Mutating a minibinder against a Streptomyces DUF3558 domain-containing protein

Target sequence: MQGLPRGRARSAWAAAIGAALLVASVSACSSSEPEREYATPKELCGAEVSATSLEPLLPPGKKIAVKPASAVGVKRCRLEVDGKVVFSTSVEKLGADTSARDVATSAIGVDPNDAGADNGRFIYSKTGAVGRVECPKTAGADSSFWVTARVSGDADAADMRRFIKEYATAAAGSGACAEG

Starting binder sequence: NKAKKKFKRAILRSFKKELKKVGSGNPKEIEKIFEKFKFYASKYLPNAPPFIEEMLKIIDRYLEFKD

Folding the sequences together gives this model.
Amino acid sequence: MQGLPRGRARSAWAAAIGAALLVASVSACSSSEPEREYATPKELCGAEVSATSLEPLLPPGKKIAVKPASAVGVKRCRLEVDGKVVFSTSVEKLGADTSARDVATSAIGVDPNDAGADNGRFIYSKTGAVGRVECPKTAGADSSFWVTARVSGDADAADMRRFIKEYATAAAGSGACAEG
Amino acid sequence: NKAKKKFKRAILRSFKKELKKVGSGNPKEIEKIFEKFKFYASKYLPNAPPFIEEMLKIIDRYLEFKD
Repeated sequence: MQGLPRGRARSAWAAAIGAALLVASVSACSSSEPEREYATPKELCGAEVSATSLEPLLPPGKKIAVKPASAVGVKRCRLEVDGKVVFSTSVEKLGADTSARDVATSAIGVDPNDAGADNGRFIYSKTGAVGRVECPKTAGADSSFWVTARVSGDADAADMRRFIKEYATAAAGSGACAEG
Repeated sequence: NKAKKKFKRAILRSFKKELKKVGSGNPKEIEKIFEKFKFYASKYLPNAPPFIEEMLKIIDRYLEFKD
């Protein structure tokens, strides 16, 4: 006389497992996007840049740090996301007869035969760029000034082109053309 | 002067290509590549020291990003 086993805890487990699976399905749908939890910097070591131009070159992550560095004739600016260098720029003073192809030859992430812009003022790729800084005549007739950029991953080449053009202007405004 | 610039660019392009093959985490392999191209530059260029200096700048930039 015990037709109904109350010990069907397995039926309750089956229902609980079914509910857990539904919850897992909902969780799987909600949060697949990597996020950029840091604020994009408004300047690169003294050169003002727009978030619109810089943001597309930066990866998702939690923390960003701006790390300046200098060498004779070269000022560098590195961005670290979560302790890893992901973006680097430089401003360099070079000889007056320097071409974008010369600068690209010594750059990483861009080569002299990559895409050109503005009559050879810029050379760019999905990983880096070089560009000539336009300086007033008083900056010295025996010098030319150059910017570079490099990303750790692959970016959109059009985003890189837009950035290097803006950065070349920003570098001129930040004193790159000053006596030096 | 144009021919010298083209030759220098071709050598440096090959140098960068070899660096990419080994990655920035392989210092012994990077040193082997550097010594190979240093020997090559010393043999074929009349003024090797500025070219070697350029190679060191490339390595410094290459090591900036960790693979």

The site combined a short target helix and loop (R101 to P112, including acidic D102 and D111) with strands bearing R76, R78, V85, E92 and R150. The 67-residue binder met it with helix 1, helix 3 and the loop residue F65. All structures and binding effects described here were predicted by computation, and none was measured experimentally. Each mutant was compared with its template, the best design so far.

1. K16E was predicted to be strongly deleterious. In helix 1, K16 had hydrogen-bonded to the backbone of target A104, T105, A107 and V110 and paired with target D111. Glutamate instead paired with target R76, and the binder shifted. The lysine probably capped the carbonyls at the end of the target helix, which a carboxylate cannot do.

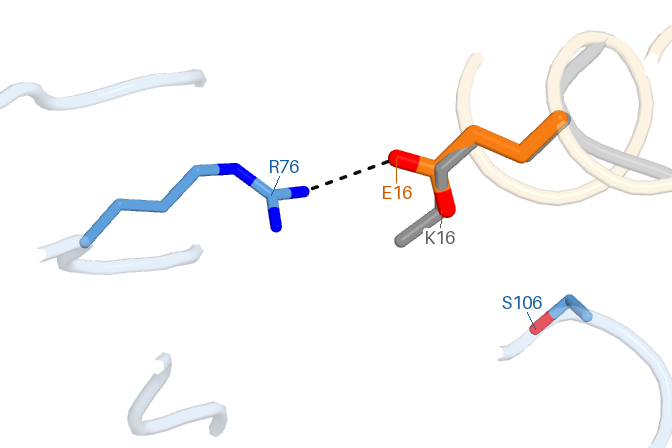
K16E near target R76 and S106, with the old binder overlaid on the new pose (old side chain gray, new orange, target blue). Throughout, dashed lines are the polar contacts of just the one model drawn; the text goes by what most predictions agree on, which may be fewer bonds.

2. K20E was predicted to be beneficial, and this mutant became the template. K20, in helix 1, had lacked a steady partner, and glutamate only grazed target G109. Meanwhile, binder R13 moved away from target R101 and replaced binder K16 as the partner of target D111, so eased repulsion may have helped indirectly.

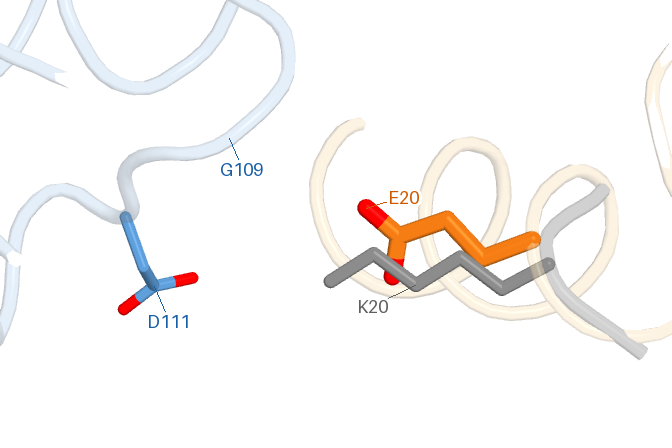
K20E with target G109 and D111.

3. Together, D60W and R61N in helix 3 were predicted to be neutral and were not kept. Salt bridges to target R76 and E92 disappeared, and tryptophan found no lasting contact. However, N61 retained the backbone hydrogen bonds and bonded to target R76, which arginine had confronted with a like charge. Gains and losses may have cancelled.

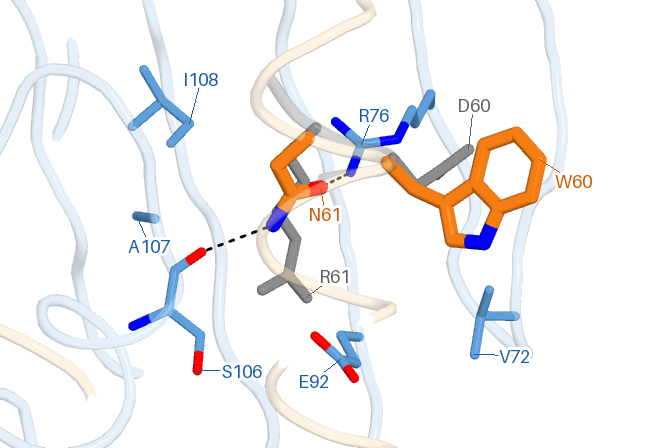
R61N and D60W with target V72, R76, E92 and S106 to I108.

4. The combination of K5E, K16A, K57R and F65A was predicted to be strongly deleterious. The binder could no longer be placed reliably. Alanines removed both the K16 hydrogen bonds and the F65 ring, which had rested against target V85 to S88 and R150 to S152. Either loss could have mattered, as could placing E5 near target D102.

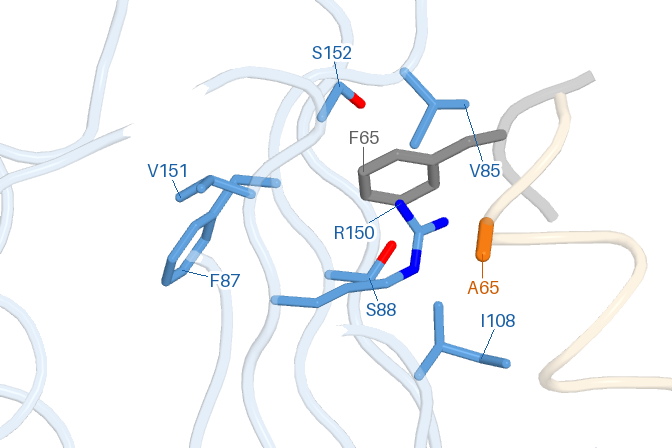
F65A with target V85, F87, S88, I108 and R150 to S152.

5. For K5Q with E64D, the predicted effect was strongly deleterious. Position 5, in helix 1, lost its salt bridge to target D102, while D64, in helix 3, kept glutamate's contacts with target R78 and S88. These modest changes did not explain so large an effect.

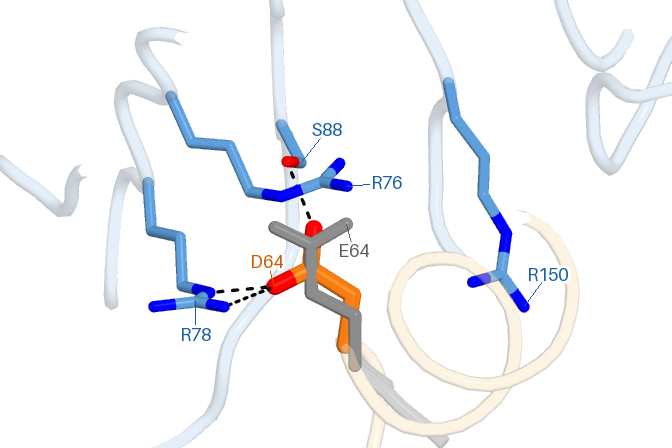
E64D with target R76, R78, S88 and R150.

6. A mutant carrying R9Y, R13T, Y62W and F65W was predicted to be deleterious. Both tryptophans touched the same target residues as their predecessors, but helix 1 lost its arginine salt bridges to target D102 and D111. That loss or the bulkier rings might have been responsible.

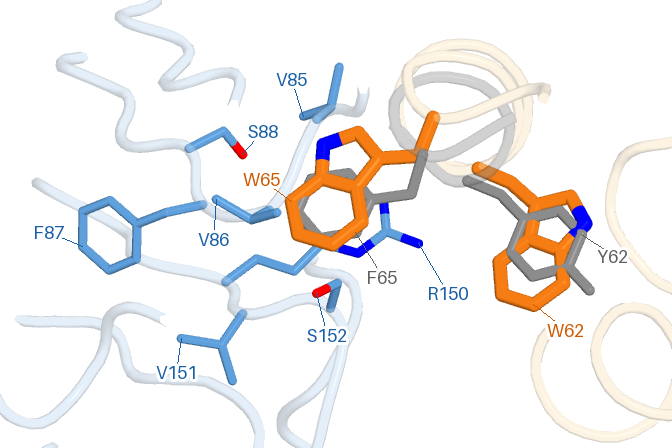
F65W and Y62W with target V85 to S88 and R150 to S152.

7. Pairing E54K with F65A was predicted to be strongly deleterious. E54, in helix 3, had hydrogen-bonded to target S106, and F65 had covered the strands around target V85. No dependable binding mode emerged, and the two effects could not be separated.

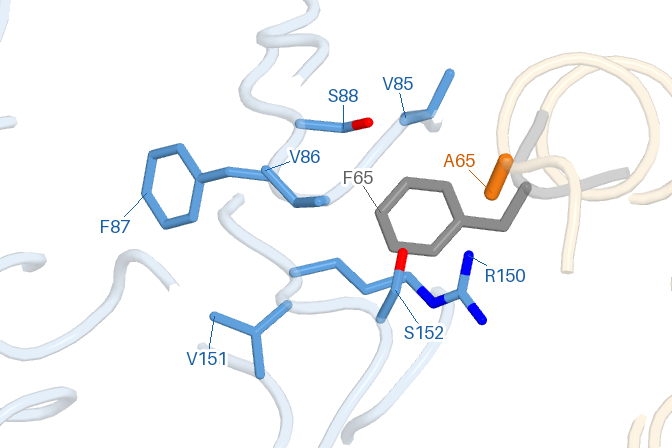
F65A with target V85 to S88 and R150 to S152.

8. R13M plus F65P was also predicted to be strongly deleterious, leaving the binder's position uncertain. Methionine could not replace the R13 salt bridge to target D111. Proline, which constrains the backbone, probably could not cover the surface that phenylalanine had.

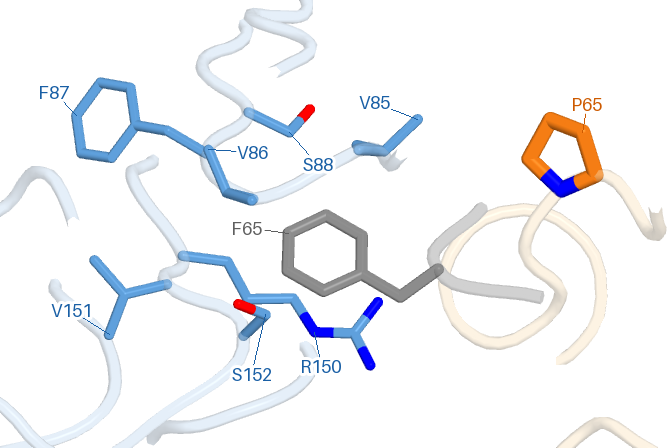
F65P overlaid on the template's pose, with target V85 to S88 and R150 to S152.

9. K5N, L12N, Y62R and F65N were jointly predicted to be strongly deleterious. Binder L12, Y62 and F65 had lain against target T105, I108 and the V85 patch, respectively. Making all three much more polar plausibly removed too much hydrophobic packing, although the model was too uncertain to show new contacts.

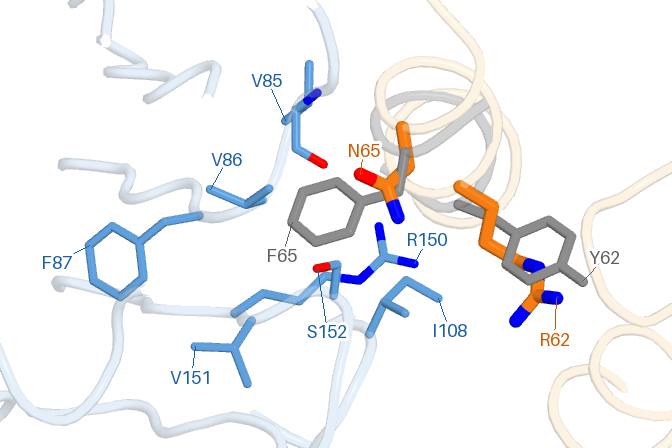
F65N and Y62R overlaid on the template's pose, with target V85 to F87, I108 and R150 to S152.

10. R61Q with Y62K was predicted to be beneficial, and both mutations entered the template. Q61 gave up the salt bridge to target E92 but nestled against target R76 and I108, adding a hydrogen bond to the latter's backbone. K62 still touched target I108, as tyrosine had. An uncharged amide probably suited the neighborhood of target R76 better than arginine, though neither mutation was tested alone.

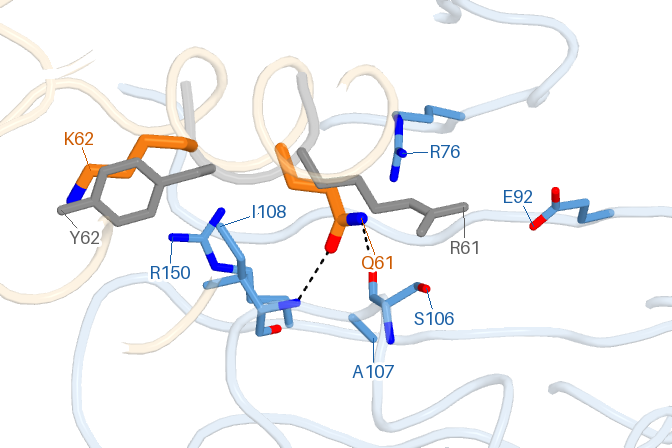
R61Q and Y62K with target R76, E92, S106 to I108 and R150.

11. Combining R9K and F65K was predicted to be strongly deleterious. K9 preserved the salt bridge to target D102 but no longer touched target T105, while K65 held none of phenylalanine's contacts. The cost of burying a charge near target R150 was a likely contributor.

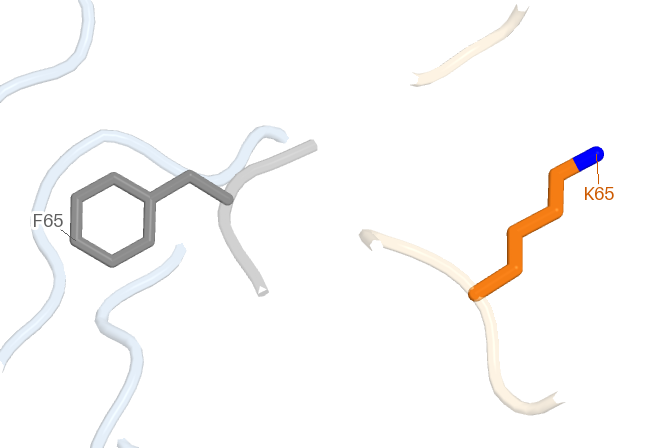
F65K, with the old binder overlaid on the new pose.

12. The set I11S, R13Q, E53H and F65I was predicted to be beneficial and was carried forward as the template. Position 11 stayed off the interface, Q13 replaced a salt bridge to target D111 with a hydrogen bond, and H53 settled against target V72, which glutamate had only brushed. I65 covered less than phenylalanine but retained target V85, R150 and S152, so an aromatic ring was evidently dispensable. Binder K16 and K17 also gained salt bridges to target D111. No single mutation could be credited.

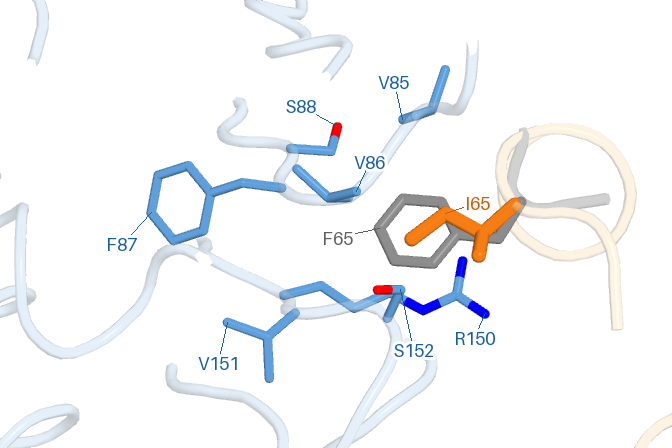
F65I with target V85 to S88 and R150 to S152.

13. With R9Q, L12F, K16R and E64K, the predicted effect was strongly deleterious. No trustworthy arrangement of the complex was found. E64 had paired with target R78 and R150, so lysine there probably brought repulsion. Arginine might also have fitted poorly among the backbone groups that held binder K16.

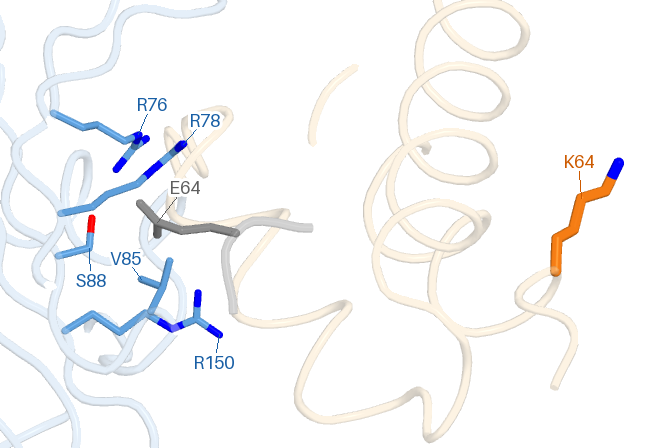
E64K overlaid on the template's pose, with target R76, R78, V85, S88 and R150.

14. K5T, H53W, K57W and E64Q together were predicted to be strongly deleterious. They removed the charges that had paired with target D102, E92, R78 and R150, and introduced two large rings at positions facing target V72. Lost attraction or crowding could have explained why the binder had no well-defined placement.

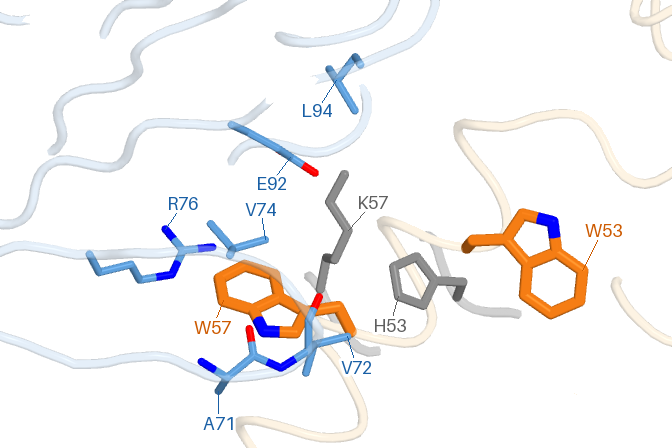
K57W and H53W overlaid on the template's pose, with target A71, V72, V74, R76, E92 and L94.

15. E64W alone was predicted to be strongly deleterious. Tryptophan lay against target R78 and V85 but lost the salt bridges to target R78 and R150 and the hydrogen bond to target S88. Bulk apparently could not substitute for a well-placed carboxylate.

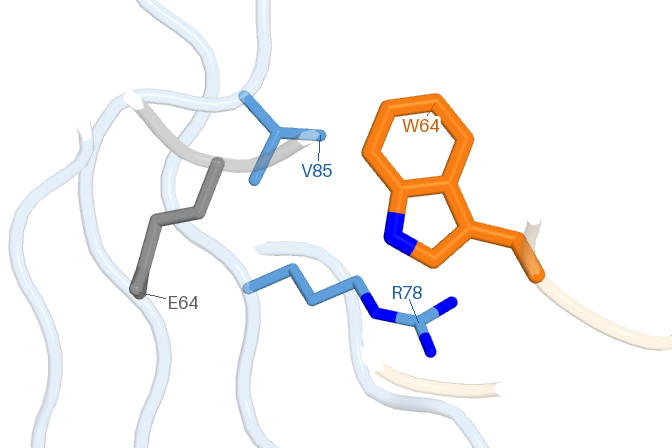
E64W with target R78 and V85, the old binder overlaid on the new pose.

16. I65V was predicted to be neutral, and the template kept isoleucine. Valine, one carbon smaller, reached the same target residues, V85, R150 and S152, suggesting that either branched hydrophobic side chain sufficed.

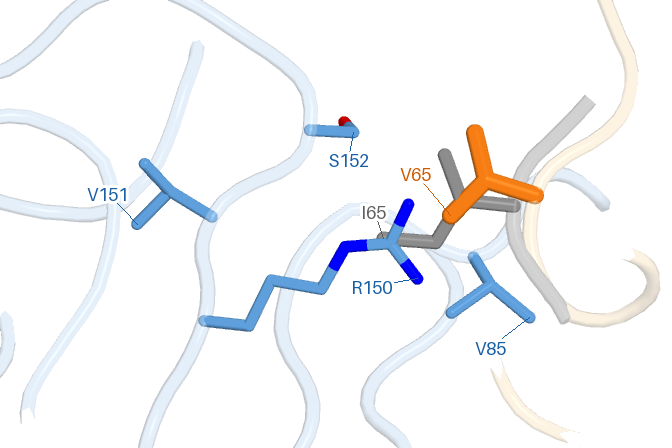
I65V with target V85 and R150 to S152.

17. The net effect of K5E, Q13Y, F37Y and Y44K was predicted to be neutral, so the template stood. E5 lost lysine's contacts with target D97 and D102, while Y13 traded a hydrogen bond for broader packing across target T105, D111 and P112. Positions 37 and 44, in helix 2, had no steady target contact before or after. Either K5 mattered little or new packing offset its loss.

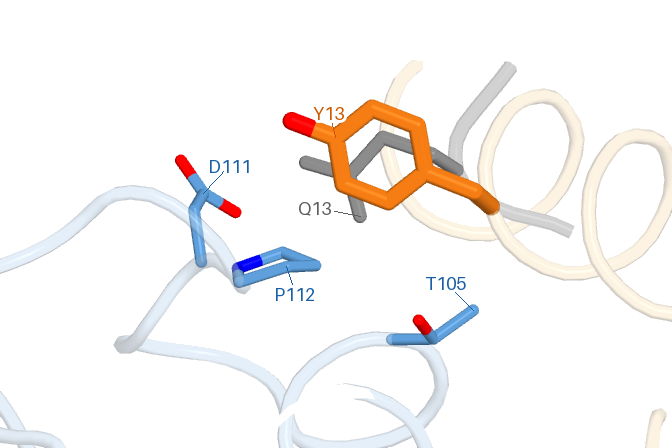
Q13Y with target T105, D111 and P112.

The best design was mutant 12, carrying I11S, R13Q, K20E, E53H, R61Q, Y62K and F65I. It was predicted to be a large improvement on the start, and its interface was modelled with confidence.

Final binder sequence: NKAKKKFKRASLQSFKKELEKVGSGNPKEIEKIFEKFKFYASKYLPNAPPFIHEMLKIIDQKLEIKD

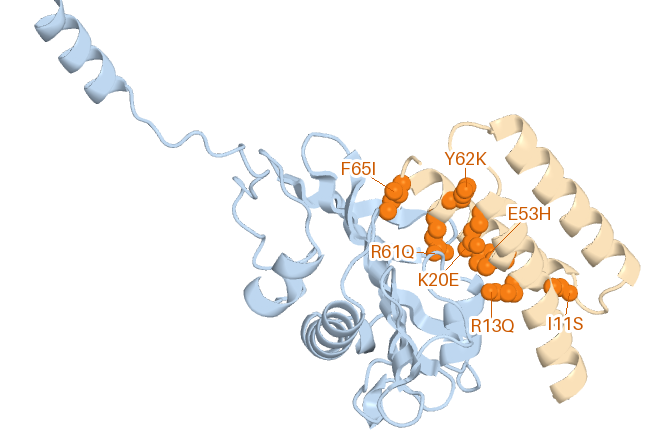
The final complex, with the target pale blue, the binder pale orange and side chains that differ from the start as orange spheres.

Overall, the predictions favored three binder anchors: lysine at 16 to bond with the target backbone from A104 to V110, glutamate at 64 to engage target R78, R150 and S88, and a hydrophobic residue at 65 against target V85. Isoleucine, valine and phenylalanine all served there. Supporting features, favored only in combination, were glutamine at 61 beside target R76 and I108, histidine at 53 against target V72, and polar or basic helix 1 residues facing target D111.

The predictions argued against reversing the charge at 16 or placing tryptophan at 64. Every other replacement at 64, even aspartate, also appeared in a mutant predicted to be strongly deleterious, as did alanine, proline, asparagine and lysine at 65, though always alongside other mutations.